# A nanobody against an Actinophytocola hemerythrin-like protein

The starting design was a 125-residue nanobody modelled against a largely helical face of a hemerythrin-like domain-containing protein from Actinophytocola.

Target: MNDRLTAFGNQLIESHIRLRELLARLRDGTYTGVDLATHCLTFCAVLTAHHSAEDDEGFPVLAQHFPELRAVLTELKHDHRQVAEVLDRLKDVPTMDVVTAERELDTLAALLETHLVYEEKKLVAALNQLAPTHEEARALANAVTLSQP

Starting nanobody: EVQLVESGGGVVQPGGSLRLSCAASGFTISDYNMYWYRQAAGIERELIAAIFYDGMTAYVDSVKGRFTISRDNSENTMYLQMNSLRAEDTGLYYCARPGPRRNRPRYPFGRKDSWGQGTLVTVSS

Backbone model:
Amino acid sequence: MNDRLTAFGNQLIESHIRLRELLARLRDGTYTGVDLATHCLTFCAVLTAHHSAEDDEGFPVLAQHFPELRAVLTELKHDHRQVAEVLDRLKDVPTMDVVTAERELDTLAALLETHLVYEEKKLVAALNQLAPTHEEARALANAVTLSQP
Amino acid sequence: EVQLVESGGGVVQPGGSLRLSCAASGFTISDYNMYWYRQAAGIERELIAAIFYDGMTAYVDSVKGRFTISRDNSENTMYLQMNSLRAEDTGLYYCARPGPRRNRPRYPFGRKDSWGQGTLVTVSS
Repeated sequence: MNDRLTAFGNQLIESHIRLRELLARLRDGTYTGVDLATHCLTFCAVLTAHHSAEDDEGFPVLAQHFPELRAVLTELKHDHRQVAEVLDRLKDVPTMDVVTAERELDTLAALLETHLVYEEKKLVAALNQLAPTHEEARALANAVTLSQP
Repeated sequence: EVQLVESGGGVVQPGGSLRLSCAASGFTISDYNMYWYRQAAGIERELIAAIFYDGMTAYVDSVKGRFTISRDNSENTMYLQMNSLRAEDTGLYYCARPGPRRNRPRYPFGRKDSWGQGTLVTVSS
């Protein structure tokens, strides 16, 4: 196996574990006041970048190699749009009252839980079996790794 | 006092339909995210569907396309329309309003959540 090839499905799972952990810390009382707003905006940027890389780079590669996944990928892109609506509202988190912020984070948690489970169920095996070109591997790597804050 | 009362459970054959109701009192249902959970014998309650205060909905994979969550704000009631029922859908169904502070996102049952008593759905031939 080429040392540049990675198990992309396993990397996706690891990135999703980190997303779940980051969101849990936003919701468990670890941060308050200005710290909550700072970490929430950072999380929103990381999640936005992750979904953008999936939509623009990773999913096209999957759709080309696995035509049977195209309907699933369309559904996942719809989930990303729903998440983006919540993330747009969370841009105002520095000025939100705490009850509103908690409600938005609860909405995001439920959306992500259903979305990430479905995405993992449908895509991980395909990502692990894929034999990409060099250019495709770069696109997949961008989609399955998280940006650094 | 916050109360949630589930109804509409029953015995149905595979492929059948049921509509569950969750009548809420003591709060305005449209101000909160609302959830349906189910509990099969011997396992933890699992989230199956959500309707958010903004009207968006979410479903777990096992019920997508078969179940529809909705609410009627004038009756302060949430619904779960269940179609194409399968044996594995058998269980006790709960509606829930999450509490204001959640400390475990993957398991939104907190001690601050409000729950109904549950309504039993049995799918058998």

The nanobody's CDR2 laid Phe52 across target Thr107, Ala110 and Leu111, while CDR1 supplied hydrogen bonds. Binder Asp54, Asp61 and Arg101 formed salt bridges with target Arg89, Lys121 and Glu102, respectively. Numbering is sequential along each chain, not by an antibody scheme. All structures and effects on binding were computed, not measured.

Round 1. Y53D and G99Y were made together. Binder Tyr53 had rested against target Arg103 and Glu104, hydrogen-bonding to the latter; Gly99 had no steady partner. The variant was a far poorer predicted binder, with no reliable pose. An aspartate near Glu104 may have been repelled, although either swap could have been responsible.

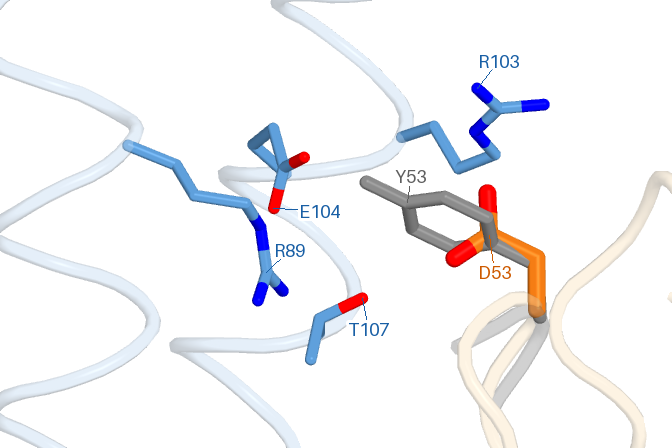
Y53D overlaid on the earlier pose, with the old side chain gray, the new one orange, and target Arg89, Arg103, Glu104 and Thr107 blue. Only one of the repeated predictions is pictured each time, with dashes for its possible hydrogen bonds; only those that persist from model to model count as bonds in the text.

Round 2. D54W and R101H replaced the binder's salt-bridge partners for target Arg89 and Glu102. A much poorer predicted binder resulted. It could not be placed confidently, plausibly for lack of those charge pairs, though the swaps were not tested separately.

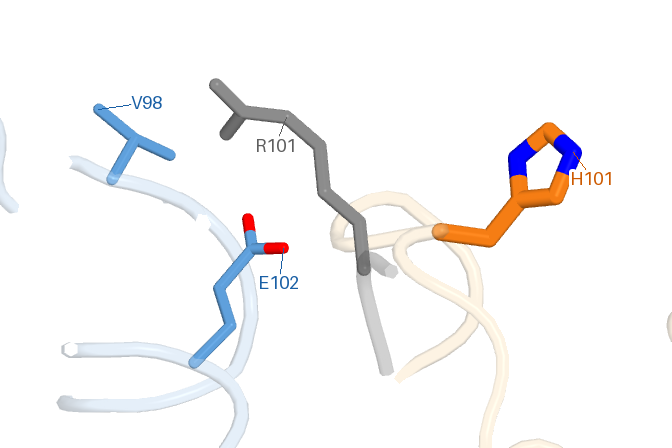
R101H with target Val98 and Glu102.

Round 3. F52Q exchanged the ring covering target Thr107, Ala110 and Leu111 for an amide. This made a far poorer predicted binder, of uncertain orientation. A flexible, polar side chain probably suited that largely nonpolar patch badly.

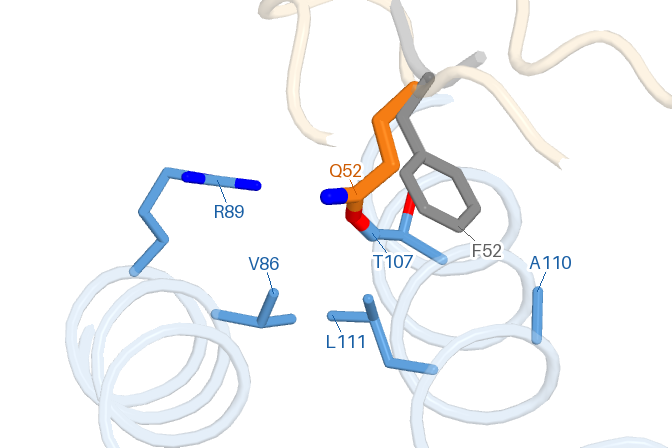
F52Q with target Val86, Arg89, Thr107, Ala110 and Leu111.

Round 4. Y35H altered a CDR1 residue without steady target contact, and P105F a CDR3 proline lying against target Ala24. Together they gave a much poorer predicted binder. No dependable pose emerged to show which swap mattered, or why.

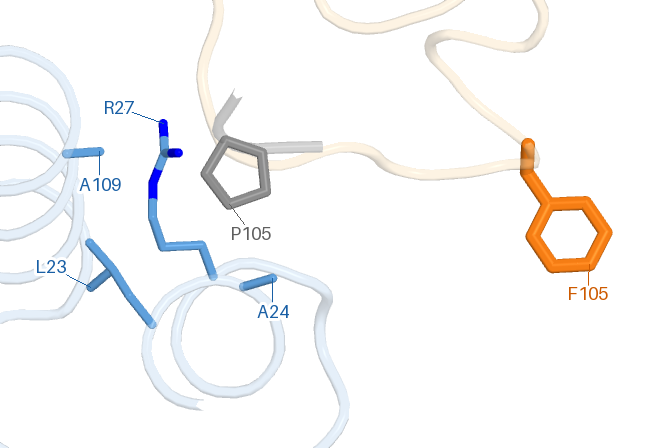
P105F overlaid on the earlier pose, with target Leu23, Ala24, Arg27 and Ala109.

Round 5. T57D changed a CDR2 residue whose hydrogen bond to target Gln82 ran through the backbone. Predicted binding was about the same, and the starting design remained the incumbent. In a shifted pose, Asp57 only grazed target Gln82 and Leu111, while binder Asp61 settled against Lys121, perhaps offsetting the lost bond.

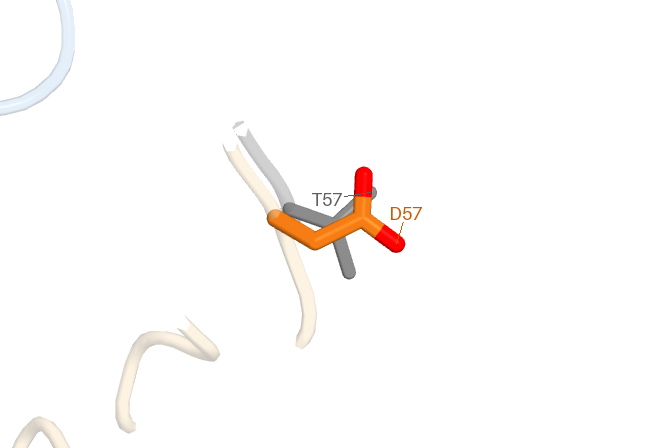
T57D, with no target residue near enough to draw.

Round 6. A58H enlarged a CDR2 alanine that scarcely reached target Leu111 and Thr114. The variant was a better predicted binder and became the incumbent. His58 pressed against both residues and hydrogen-bonded to Thr114. The pose shifted, bringing binder Leu47, Val60 and Pro98 onto target Ala110, Thr114 and Asp106, respectively, while binder Met56 left Gln82. Both the longer reach and the new seating may have contributed.

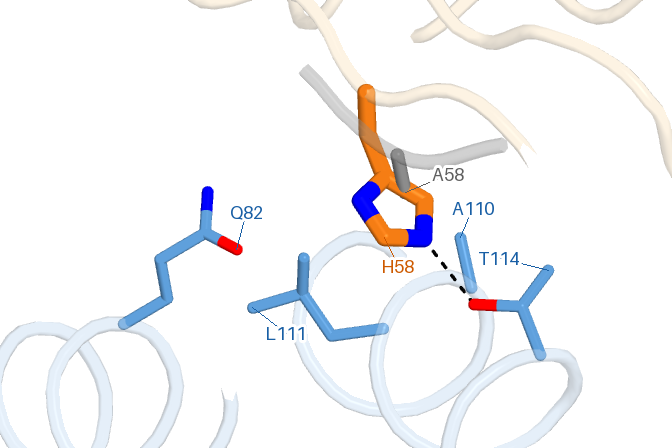
A58H with target Gln82, Ala110, Leu111 and Thr114.

Round 7. F52L put an aliphatic side chain in place of the ring on target Thr107, Ala110 and Leu111. It was a far poorer predicted binder than the incumbent and lacked a convincing pose. Hydrophobicity alone seemed insufficient: as with glutamine, the ring's broad, flat face was missing.

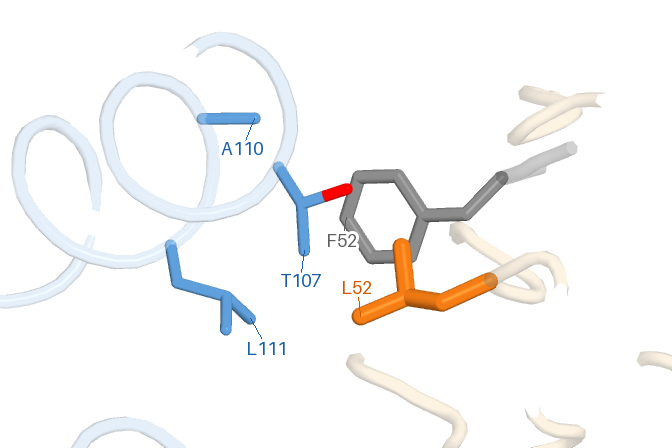
F52L with target Thr107, Ala110 and Leu111.

Round 8. Y53A trimmed the tyrosine that lay against target Arg103 and hydrogen-bonded to Glu104. This swap alone made a much poorer predicted binder. Its placement was uncertain, presumably because a methyl group could replace neither interaction.

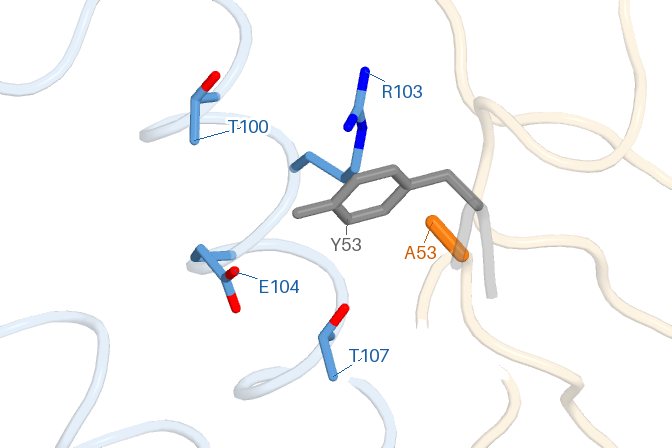
Y53A with target Thr100, Arg103, Glu104 and Thr107.

Round 9. I29F in CDR1 and P105G in CDR3 changed residues with no steady target contact in the incumbent. The pair yielded a poorer predicted binder. Phe29 found no partner and Gly105 merely brushed target Arg27. Binder Met56 and His58 gained contact with target Gln82, and binder Asp61 a salt bridge to Lys121, so the contacts did not explain the decline.

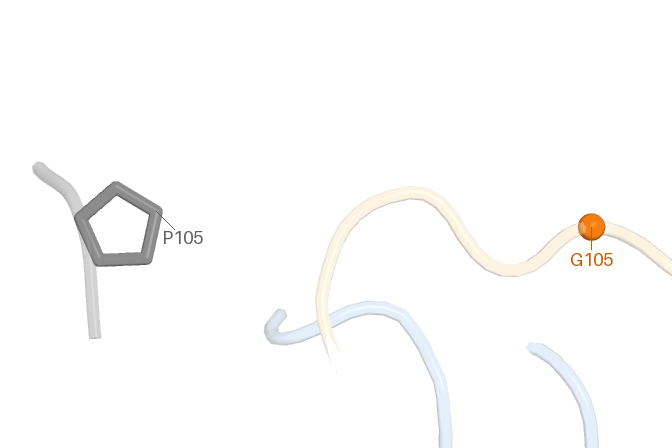
P105G, with the old binder overlaid on the new pose and no target residue near enough to draw.

Round 10. H58A removed the histidine engaging target Leu111 and Thr114, while K112V replaced a CDR3 lysine with no steady target partner. A better predicted binder emerged and took over as incumbent. Ala58 lay against Thr114, and the pose shifted again: binder Met56 met target Gln82, Glu85 and Val86, while binder Leu47, Val60 and Pro98 lost their contacts. Only K112V now distinguished the design from the start, so the net gain belonged to it, perhaps through an effect on CDR3 conformation.

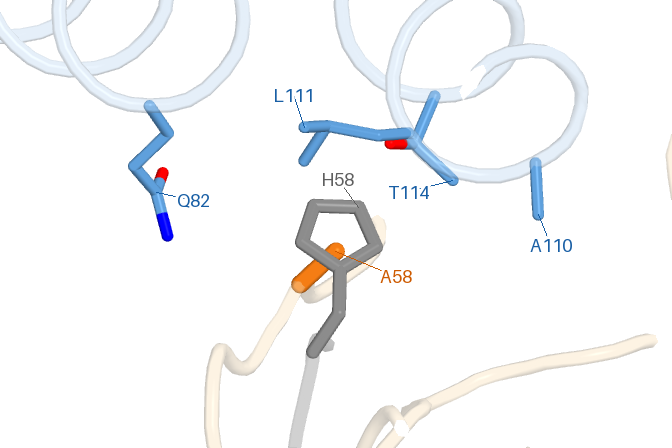
H58A with target Gln82, Ala110, Leu111 and Thr114.

Round 11. P108M replaced a CDR3 proline that sat against target Ala109 and Glu113 and shared a main-chain hydrogen bond with Ala110. The result was a far poorer predicted binder with no trustworthy pose. Proline's ring may have held the loop in shape for that bond.

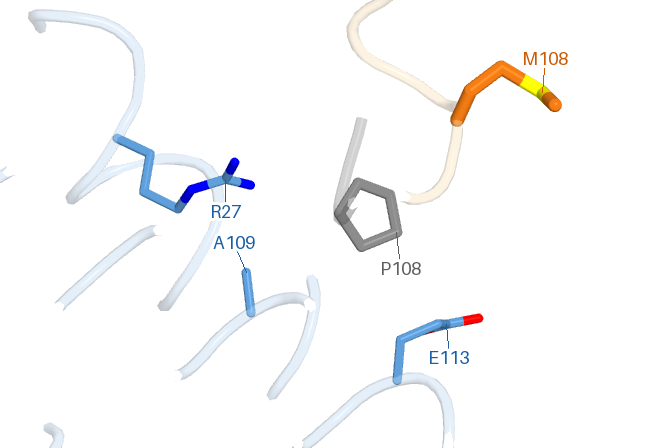
P108M overlaid on the earlier pose, with target Arg27, Ala109 and Glu113.

Round 12. P105N and P108R replaced the prolines resting, respectively, on target Asp28 and on Ala109 and Glu113. This was a much poorer predicted binder. Asn105 only skimmed Asp28, Arg108 barely reached target Arg27, and the main-chain bond to Ala110 disappeared. Loss of Pro108 was a likely cause, given round 11, though P105N could have contributed.

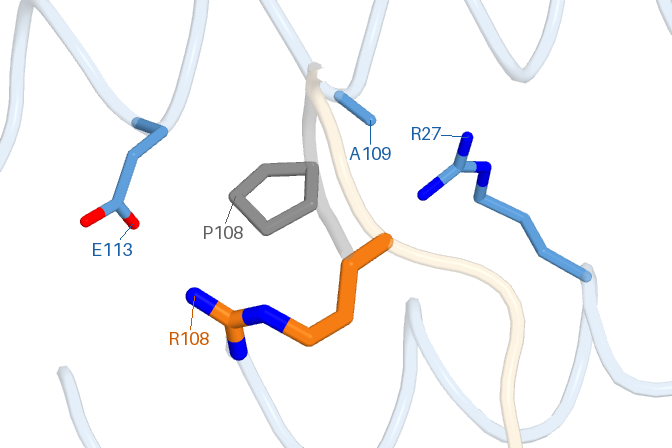
P108R with target Arg27, Ala109 and Glu113.

Round 13. N33Q lengthened the CDR1 side chain that hydrogen-bonded to target Thr107. The extra methylene made a far poorer predicted binder. Gln33 lay against target Asp106 instead, and binder Tyr53 lost its bond to Glu104, although binder Lys64 gained a salt bridge to Asp79. The site apparently required asparagine's shorter reach.

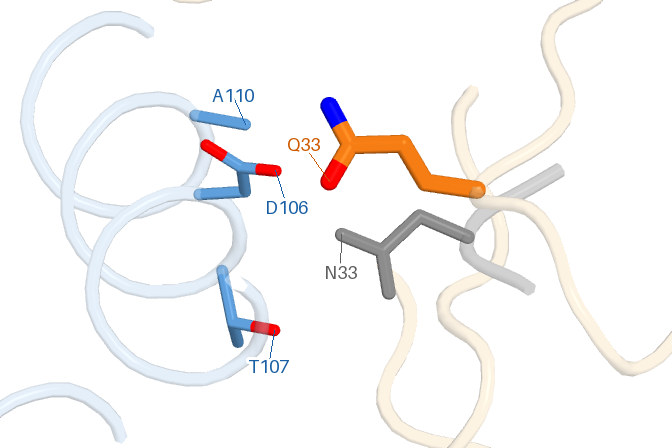
N33Q with target Asp106, Thr107 and Ala110.

Round 14. F109N replaced a CDR3 ring spanning target Ala110, Glu113 and Thr114. The variant proved a much poorer predicted binder. Asn109 touched target Ala109 and Glu113, while binder Met56 left Glu85 and Val86, and binder Asp61 lost its salt bridge to Lys122. The small amide probably covered too little of the helix to steady the interface.

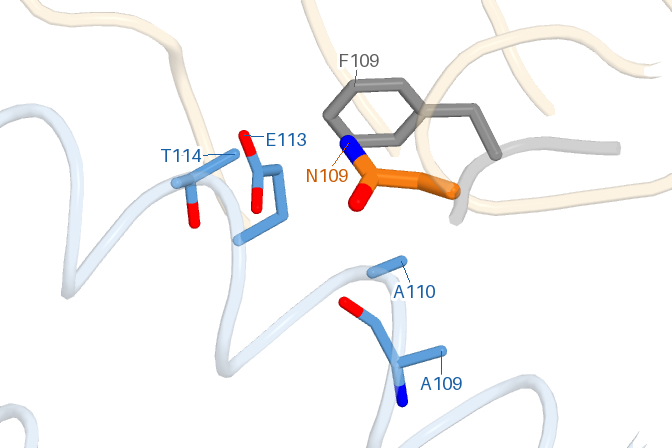
F109N with target Ala109, Ala110, Glu113 and Thr114.

Round 15. P105G, on its own, removed the proline lying against target Asp28. It gave a better predicted binder, which became the incumbent. Gly105 only brushed target Ala24, Arg27 and Asp28, but binder Tyr35 reached Ala110. Binder Arg104 took over from Arg101 against target Glu102, despite approaching the like-charged Arg27. Glycine's flexibility probably let the loop resettle. The contrast with round 9 could have reflected I29F or the different background.

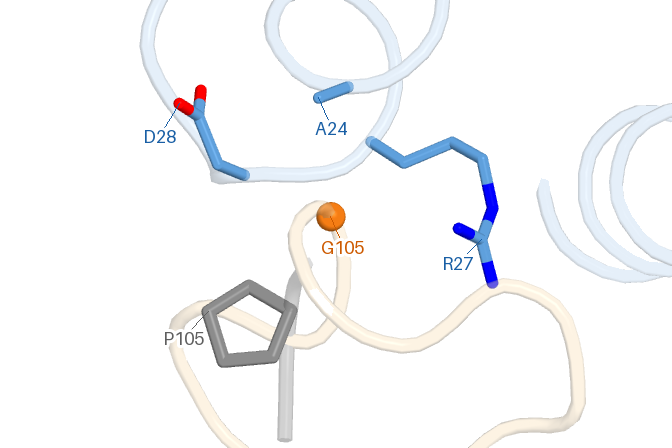
P105G with target Ala24, Arg27 and Asp28.

Round 16. Y53S kept a hydroxyl but removed the ring lying against target Arg103 and Glu104. A far poorer predicted binder followed. Ser53 barely reached target Thr107, binder Tyr35 left Ala110, and binder Arg104 lost its salt bridge to Glu102. Serine was presumably too short to reproduce tyrosine's packing or hydrogen bond.

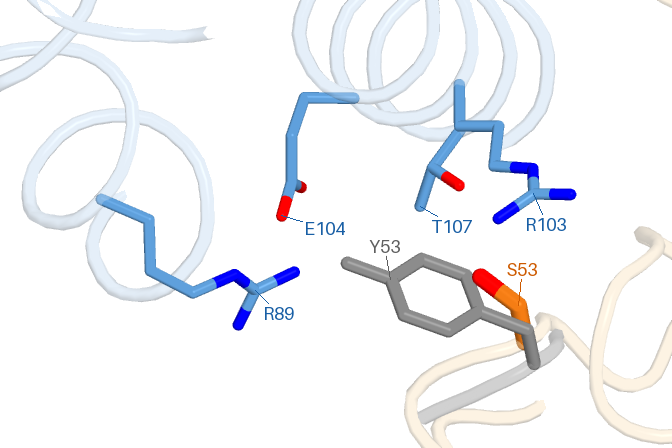
Y53S with target Arg89, Arg103, Glu104 and Thr107.

The best design was that of round 15, a far better predicted binder than the start, from which it differed by P105G and K112V. Its interface was modelled with confidence.

Final nanobody: EVQLVESGGGVVQPGGSLRLSCAASGFTISDYNMYWYRQAAGIERELIAAIFYDGMTAYVDSVKGRFTISRDNSENTMYLQMNSLRAEDTGLYYCARPGPRRNRGRYPFGRVDSWGQGTLVTVSS

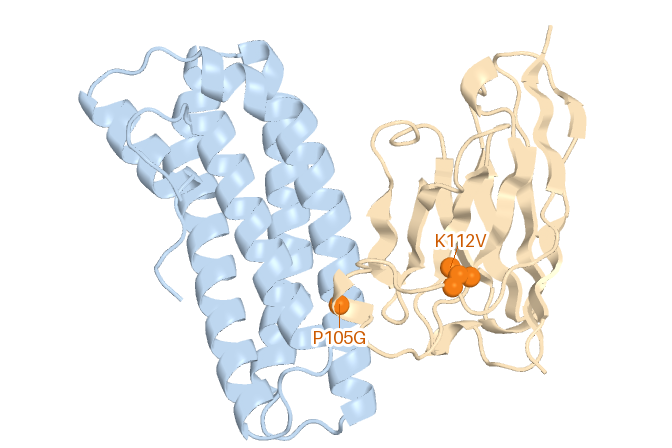
The final complex, with the target pale blue, the binder pale orange, and the changes P105G and K112V as orange spheres.

On this target, the predictions favored aromatic side chains along the helix from Arg103 to Thr114: binder Phe52 on the nonpolar patch, Tyr53 reaching Glu104, and Phe109 over Ala110 and Glu113. They also favored the short amide of binder Asn33 and the rigid Pro108. Around that core, the modelled charges were complementary, with binder Asp54 facing Arg89, Asp61 facing Lys121 and Lys122, and Arg104 facing Glu102 and Asp106.

Within CDR3, the predictions preferred valine at 112 and, in that background, glycine at 105, although neither made substantial target contact. They argued against replacing the aromatics with smaller residues, lengthening Asn33, substituting Pro108, or giving up the charges at binder positions 54 and 101 together.